User: The target is an ASCH domain-containing protein: MIINGIEITKGLIVDKPWIDLILNGEKTWEMRTYSTKYRGQFALIEKGTGLIVGVSTLVDALNPLLPNELMLFFEKHRVDYKSQPELLKWNTPWVLDQSHRVTPTKYKHKQGAVIWVNL
The starting antibody Fv is: VH: EVQLVQSGAEVKKPGSSVKVSCKASGYDFDEYAIHWVRQAPGQGLEWIGEILVFKGRTKYNQKFKDRATLTVDKSTSTAYMELSSLRSEDTAVYYCARTDIDDDGIAFDVWGQGTLVTVSS VL: DIQMTQSPSSVSASVGDRVTITCKASQSISKYLAWYQQKPGKSPKLLIYKTGYLASGVPSRFSDSGSGTDFTLTISSLQPEDFATYFCQQDASYPLTFGGGTKVEIK

In silico complex, binder last:
């Protein structure tokens, strides 16, 4: 799929409020349970809309952090682990760069369990 | 097609070890985690642990931490679970299952066919 | 560990019936719950994950609902191929834990 003149083949579904924080450049760590070997550009899909609303670049994946280490890096991940301890499973930072909004674009989501959406 | 194919049934004596294999095909083995789950006769499902294939990182249910060892061989796309110090209560069907990497959840979209391990004197 | 309690343990139903199965977590798991179907001698099959996300190839007569501690699986019109045992599974916290199962039998 071509977005802003760049072929984007992967998308990631992210929920509010974190997707807006990523798009505004305020959240630079996308917190996940697992690491990834993928590097490159991907589309940001707002959960529940069926719309691509932005693009980002995955530049690194860090080692999992301990709960006390997570508290030190709120400015990176923007997850309130104290109030939502069920989120502690998200301990692995995927480091993002060049996140920006695009004109919302419909994509066709295939039924099934999918982390990376193929575009 | 996407498959997880496990090694055959085993009969073991108490105190011995078993190593179950799980061969993956039809997908990129490195892009998934492999989990191990068992089901004893008349019992529910019990999670043993997971291995993140491309890093080899493991996490274990504390119940099994001292006895279970999860490994992978990327060259053959095969995951292994070894359980040592076997007891009669370890008699169960052992499953491997995969999880696509997901920030929102861990669910098992493909399962192996199961391996019956029987521990008896 | 988060304990998952399923009820009922079994239900007898006829083709066409609406079947509801419940799953209760010992603490909040938000929406981090999956449902599996298991037929005798077969591996479990994923039906629904993260509450509300239907797995590939699963008929729309399967749905679930819930958040926090109380969850339901609903089969809107039971079909002959739906007679099986159903399990819930939480993934909010390690270790991953399963409910005890609900067997759906023909009346």
């Amino acid at each position: 799929m071509i977005i802003n003149g760049i072929e984007i083949t992967k998308g990631l579904i992210v929920d509010k409020p974190w997707i807006d924080l990523i798009l505004n450049g305020e959240k630079t760590w996308e917190m996940r349970t697992y690491s990834t070997k993928y590097r490159g550009q991907f589309a940001l899909i707002e959960k529940g809309t069926g719309l691509i609303v932005g693009v980002s670049t995955l530049v690194d994946a860090l080692n999992p952090l301990l709960p006390n280490e997570l508290m030190l890096f709120f400015e990176k991940h923007r997850v309130d682990y104290k109030s939502q301890p069920e989120l502690l499973k998200w301990n692995t930072p995927w480091v993002l760069d060049q996140s920006h909004r695009v004109t919302p674009t419909k994509y066709k989501h295939k039924q099934g369990a999918v982390i990376w959406v193929n575009l | 097609e996407v498959q997880l194919v496990q090694s055959g049934a085993e009969v073991k004596k108490p105190g011995s070890s078993v190593k179950v294999s799980c061969k993956a095909s039809g997908y990129d083995f490195d892009e998934y985690a492999i989990h191990w789950v068992r089901q004893a006769p008349g019992q529910g499902l019990e999670w043993i642990g997971e291995i993140l294939v491309f890093k080899g990182r493991t996490k274990y249910n504390q119940k099994f931490k001292d006895r279970a060892t999860l490994t992978v061989d990327k060259s053959t796309s095969t995951a292994y679970m070894e359980l040592s110090s076997l007891r009669s209560e370890d008699t169960a069907v052992y499953y491997c299952a995969r999880t696509d990497i997901d920030d929102d959840g861990i669910a098992f979209d493909v399962w192996g066919q199961g391996t019956l391990v029987t521990v008896s004197s | 560990d988060i304990q998952m309690t399923q009820s009922p343990s079994s239900v007898s139903a006829s083709v066409g019936d609406r079947v509801t199965i419940t799953c209760k977590a010992s603490q909040s798991i938000s929406k981090y719950l999956a449902w599996y179907q298991q037929k005798p001698g077969k591996s479990p099959k994923l039906l629904i994950y993260k509450t509300g996300y239907l797995a590939s190839g699963v008929p729309s007569r399967f749905s679930d609902s819930g958040s926090g501690t109380d969850f339901t699986l609903t089969i809107s019109s039971l079909q002959p191929e739906d007679f099986a045992t159903y399990f819930c599974q939480q993934d909010a916290s390690y270790p991953l834990t399963f409910g005890g199962g609900t067997k759906v039998e023909i009346k």
How does it sit?

Reply: All structures and binding outcomes here are computed, not measured. H: and L: mark the antibody's heavy and light chains, target residues have no prefix, and numbering runs sequentially along each chain.

The heavy chain surrounds target Tyr34, with hydrogen bonds from H:His35 and H:Glu50. Salt bridges join H:Asp30 to Lys37 and L:Asp91 to Lys89, while CDR-H3 reaches Ile115.

User: H:Ile106, in CDR-H3, rests against Tyr34. Is the effect of H:Ile106Thr on affinity positive, negative, or null?

Reply: Negative, by prediction. No reliable pose emerges, but the smaller, polar threonine probably covers the aromatic ring less well.

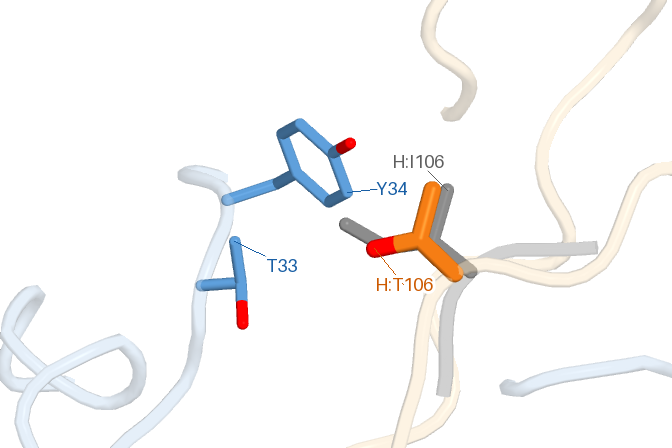
H:Ile106Thr is shown with the old side chain gray, the new one orange, and target Thr33 and Tyr34 blue. Only one of the repeated predictions is pictured each time, with dashes for its possible hydrogen bonds; the text follows the consensus of the predictions, so the two can differ.

User: L:Ala55, in CDR-L2, has no consistent target contact. Does L:Ala55Lys improve binding?

Reply: No, it's predicted to be roughly neutral. Lysine finds no lasting partner either, which may be why. The starting design remains the running best.

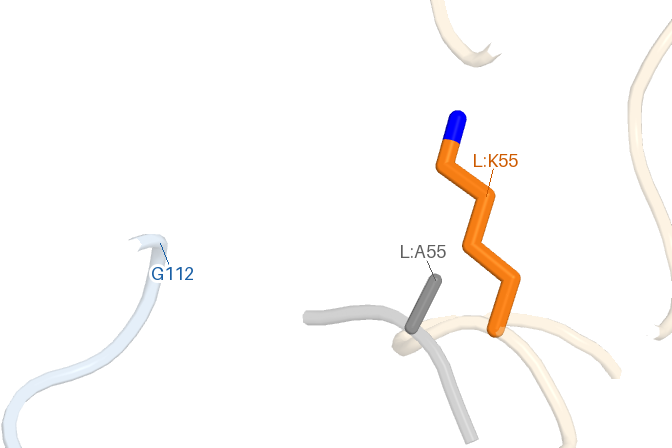
L:Ala55Lys is shown with target Gly112.

User: H:Leu52, in CDR-H2, lies against Tyr34 and Ser35. Tell me whether H:Leu52Lys improves affinity.

Reply: No, predicted affinity drops. The pose is uncertain, though a charge is plausibly costly where leucine offers a nonpolar surface.

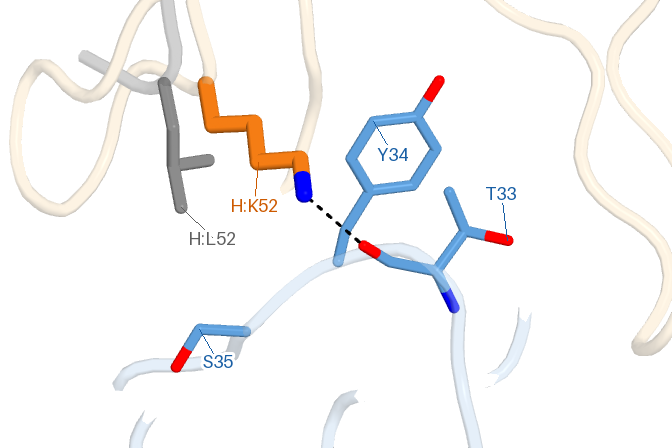
H:Leu52Lys is shown with target Thr33, Tyr34 and Ser35.

User: L:Ala92, in CDR-L3, only grazes Glu86 and Lys89. In what direction, if any, would L:Ala92Arg move binding?

Reply: Downward, in the model, with no dependable pose. Arginine may be too bulky here, or be repelled by Lys89.

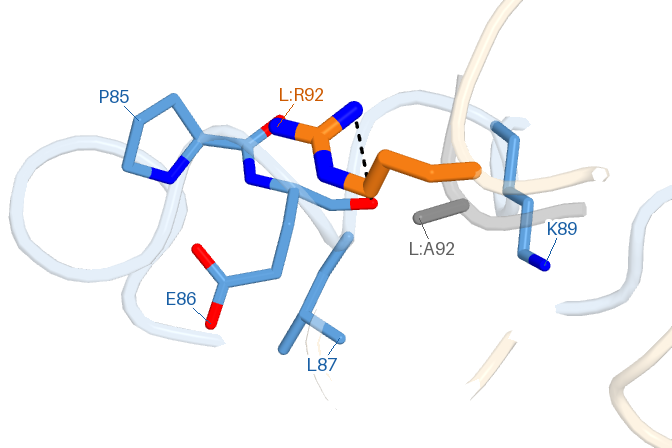
L:Ala92Arg is shown with target Glu86, Leu87 and Lys89.

User: L:Ser30, in CDR-L1, touches Glu86. What happens to binding if we go with L:Ser30Arg?

Reply: Predicted binding gets weaker. Arginine could in principle pair with glutamate, but without a trustworthy pose the loss is unexplained.

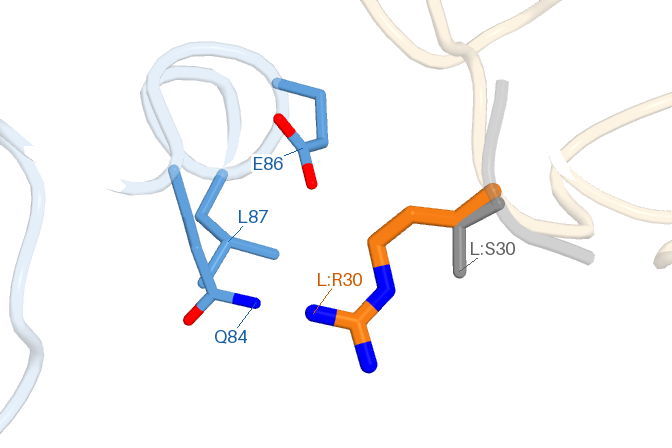
L:Ser30Arg is shown with target Gln84, Glu86 and Leu87.

User: L:Tyr32 in CDR-L1 leans on Lys89, which L:Asp91 in CDR-L3 holds through a salt bridge and a backbone hydrogen bond. If we make L:Tyr32Leu and L:Asp91Val, do we lose affinity?

Reply: Yes, computed affinity falls, and the placement is unclear. Removing the lysine's aromatic neighbor and countercharge is a likely cause, though neither mutation is tested alone.

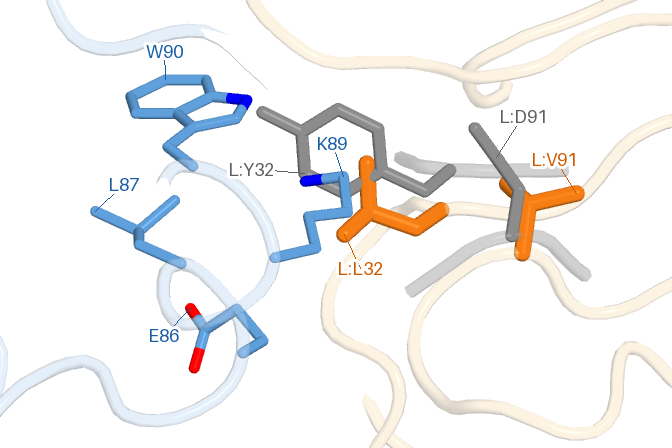
L:Tyr32Leu and L:Asp91Val are shown with target Glu86, Lys89 and Trp90.

User: H:Phe54, in CDR-H2, spans Ser35, Thr36 and Lys37. Is the effect of H:Phe54Glu positive, negative, or null?

Reply: Negative for predicted affinity. No clear pose results; any attraction to Lys37 apparently fails to replace the ring's broad contact.

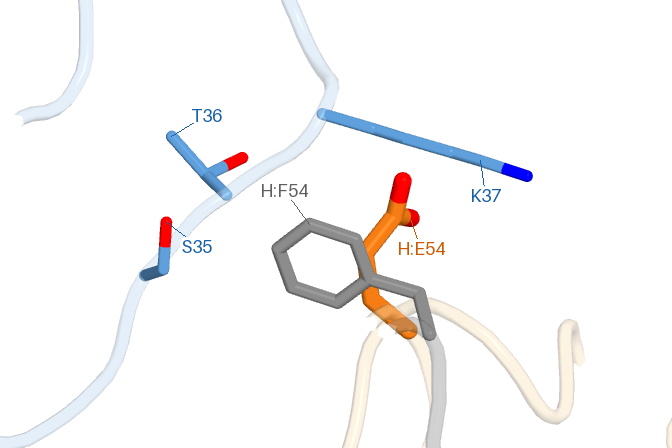
H:Phe54Glu is shown with target Ser35, Thr36 and Lys37.

User: H:Ala33 in CDR-H1 touches Tyr34, and H:Asp102 in CDR-H3 touches Ile115. Does H:Ala33Leu with H:Asp102Val improve binding?

Reply: No, the pair makes modelled binding worse and leaves the pose unresolved. Leucine might crowd Tyr34, or valine might remove a useful polar group; this variant cannot separate them.

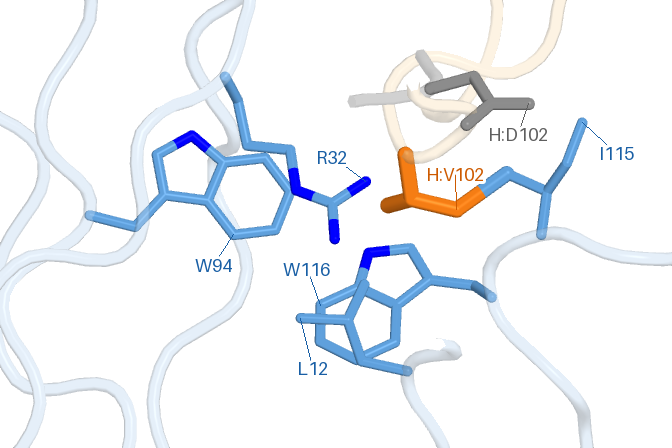
H:Asp102Val is shown with target Arg32, Ile115 and Trp116.

User: Returning to H:Phe54, which covers Ser35 through Lys37, tell me whether H:Phe54Lys improves affinity.

Reply: No, expected affinity drops, again without a reliable pose. Both charges fare poorly, suggesting that losing the ring is what matters. The running best is still the starting design.

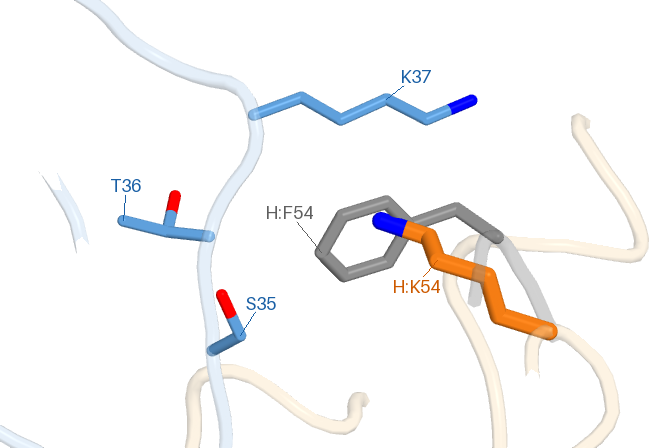
H:Phe54Lys is shown with target Ser35, Thr36 and Lys37.

User: H:Asp103, in CDR-H3, contacts Arg32 and makes a backbone hydrogen bond to Trp90. Which way, if any, would H:Asp103Lys move binding?

Reply: Upward, by prediction, making this the running best. Lysine forms a salt bridge with Glu30 and lies along Trp90, which probably outweighs sitting near the like-charged Lys27.

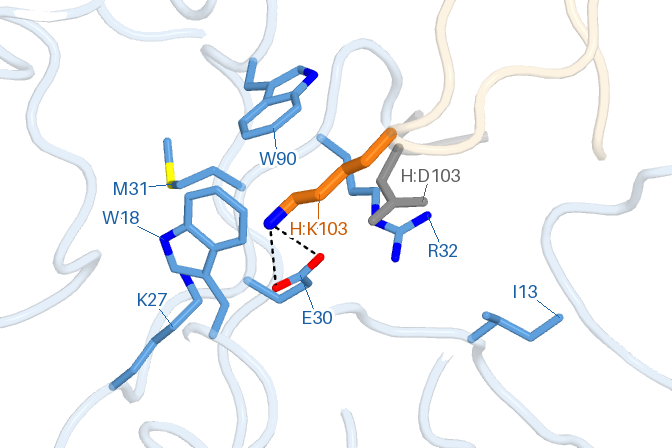
H:Asp103Lys is shown with target Lys27, Glu30, Arg32 and Trp90.

User: In this running best, H:Asp102 forms a salt bridge with Arg32. What happens to binding with H:Asp102Asn?

Reply: It improves greatly in the prediction, and the mutation is carried forward. The pose shifts: H:Asn102 makes a backbone-to-backbone hydrogen bond with Ile115, rests against Trp116 and hydrogen-bonds to that residue's backbone. Unlike aspartate, an amide side chain can donate hydrogen bonds, which may suit this exposed backbone.

Changes elsewhere could contribute. H:Glu31 trades a hydrogen bond to Thr36 for a salt bridge with Lys37, H:Phe54 gains contact with Ser35, and H:Arg57 hydrogen-bonds to Asn63. Meanwhile, H:Thr99 leaves Tyr34 and H:Lys103 loses its Glu30 bridge.

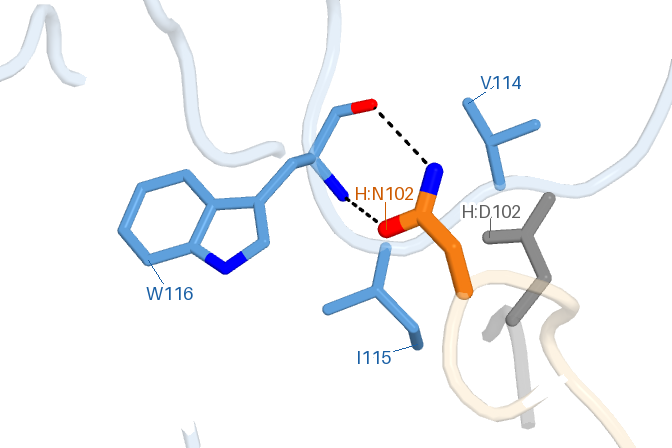
H:Asp102Asn is shown with target Val114, Ile115 and Trp116, the old binder laid onto the new pose.

User: L:Leu96, in CDR-L3, has no stable target contact. If we make L:Leu96Phe, do we lose affinity?

Reply: No, predicted affinity is kept, probably because phenylalanine doesn't engage the target either. L:Tyr94 loses contact with Thr33 at no evident cost. The running best stands.

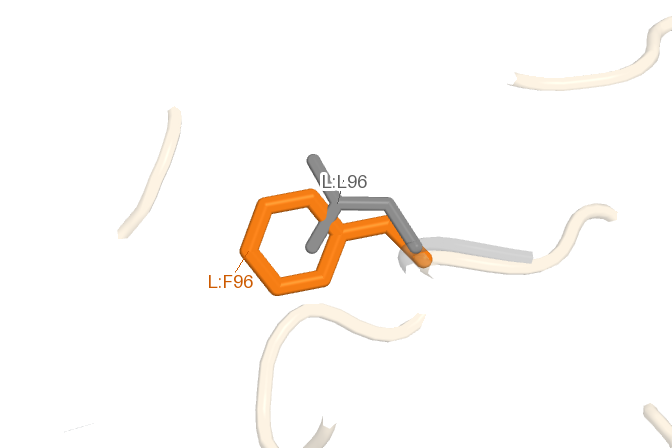
L:Leu96Phe is shown with no target residue close enough to draw.

User: H:Ala33 still sits against Tyr34. Is the effect of H:Ala33Phe positive, negative, or null?

Reply: Strongly negative for computed affinity, so it is dropped. There is no credible pose to inspect, but a large ring likely cannot fit beside Tyr34.

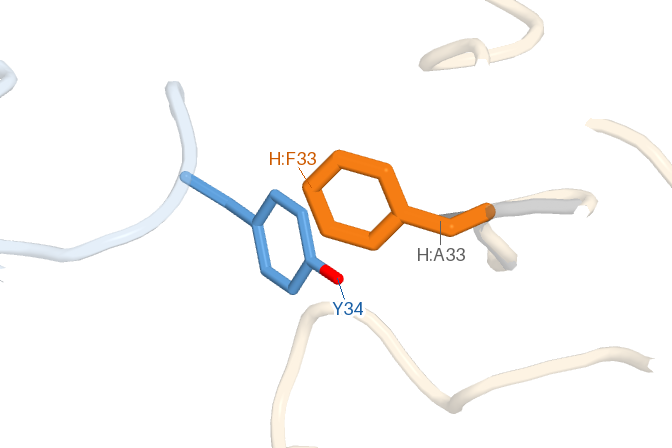
H:Ala33Phe is shown with target Tyr34, the variant laid onto the earlier design's pose.

User: L:Ile29, in CDR-L1, just brushes Glu86. Does L:Ile29Thr improve binding?

Reply: No, it's roughly neutral in the model and isn't kept. Threonine has no persistent target contact. H:Lys55 gains contact with Ser35, while H:Lys59 releases Pro64 and Asn91, and L:Ala92 leaves Glu86. These changes seem either minor or offsetting.

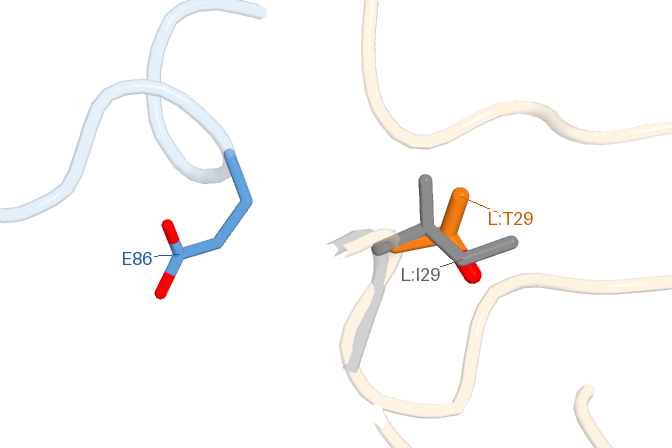
L:Ile29Thr is shown with target Glu86.

User: H:Ala33 touches Tyr34, while H:Arg57 in CDR-H2 hydrogen-bonds to Asn63 and lies against it and Pro64. Tell me whether H:Ala33Val with H:Arg57Gln improves affinity.

Reply: Yes, predicted affinity improves, and both mutations join the running best. Valine keeps the Tyr34 contact, and glutamine keeps only Pro64. New hydrogen bonds link H:Lys55 to Asn63 and L:Tyr94 to Tyr34. H:His35 loses its bond to Tyr34, H:Leu52 leaves Ser35, and H:Lys59 leaves Pro64. Valine may fill a space too tight for leucine or phenylalanine, but neither mutation can be credited alone.

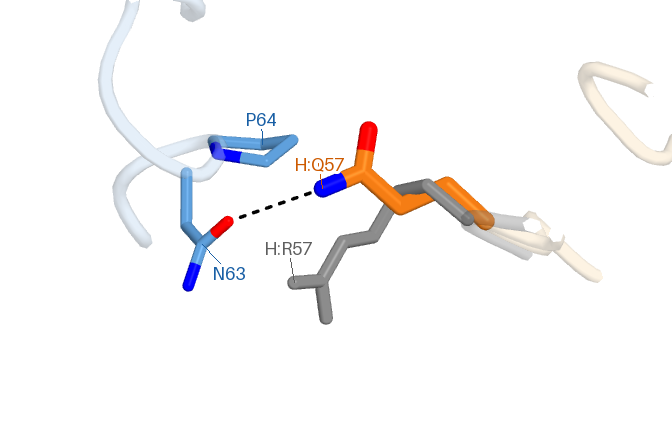
H:Arg57Gln is shown with target Asn63 and Pro64.

User: L:Tyr94, in CDR-L3, contacts Thr33 and Lys89 and hydrogen-bonds to Tyr34. In what direction, if any, would L:Tyr94Trp move binding?

Reply: No direction; predicted binding stays put, as does the running best. Tryptophan retains the Thr33 and Lys89 contacts but not the Tyr34 bond, and H:Lys59 loses its hydrogen bond to the Thr33 backbone. Aromatic contact may matter more here than the hydroxyl.

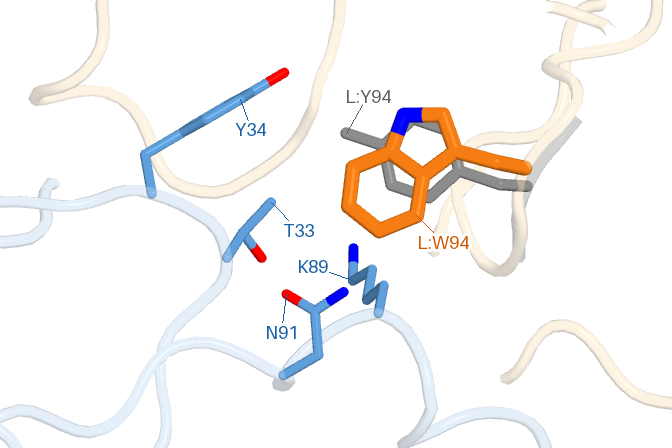
L:Tyr94Trp is shown with target Thr33, Tyr34, Lys89 and Asn91.

User: Which design is best overall?

Reply: The one carrying H:Ala33Val, H:Arg57Gln, H:Asp102Asn and H:Asp103Lys. Its interface is confidently modelled, and it is predicted to bind far better than the start: VH: EVQLVQSGAEVKKPGSSVKVSCKASGYDFDEYVIHWVRQAPGQGLEWIGEILVFKGQTKYNQKFKDRATLTVDKSTSTAYMELSSLRSEDTAVYYCARTDINKDGIAFDVWGQGTLVTVSS VL: DIQMTQSPSSVSASVGDRVTITCKASQSISKYLAWYQQKPGKSPKLLIYKTGYLASGVPSRFSDSGSGTDFTLTISSLQPEDFATYFCQQDASYPLTFGGGTKVEIK

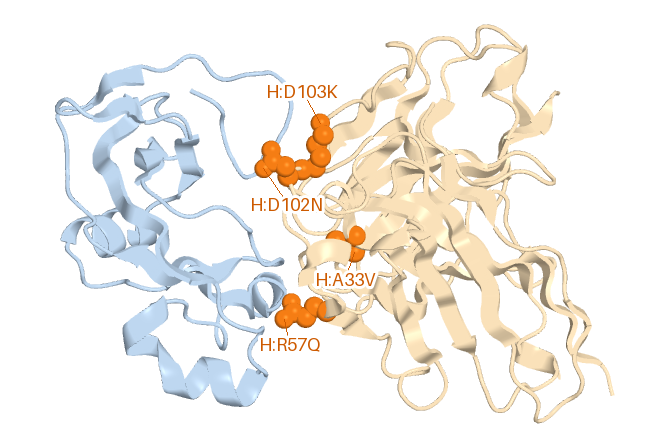
The whole final complex is shown with the target pale blue, the binder pale orange, and side chains that differ from the start as orange spheres.

User: What does this target want from a binder?

Reply: The predictions favor a snug, largely nonpolar pocket for Tyr34, lined by H:Val33, H:Leu52 and H:Ile106, with hydrogen bonds from H:Glu50 and L:Tyr94, though tryptophan serves about as well at the latter.

They also favor aromatic and acidic partners for the target's interface lysines: H:Phe54, H:Asp30 and H:Glu31 for Lys37, and L:Tyr32 and L:Asp91 for Lys89.

In CDR-H3, the largest predicted gain comes from the neutral amide of H:Asn102, which joins H:Asp104 in hydrogen-bonding to the target backbone along Ala113 to Trp116. Lysine is favored over aspartate at H:103, although its salt bridge doesn't survive the pose shift.

The predictions argue against a large ring at H:33, charge at H:54, lysine at H:52, threonine at H:106, arginine at L:30 or L:92, and replacing both L:Tyr32 and L:Asp91 with aliphatic residues.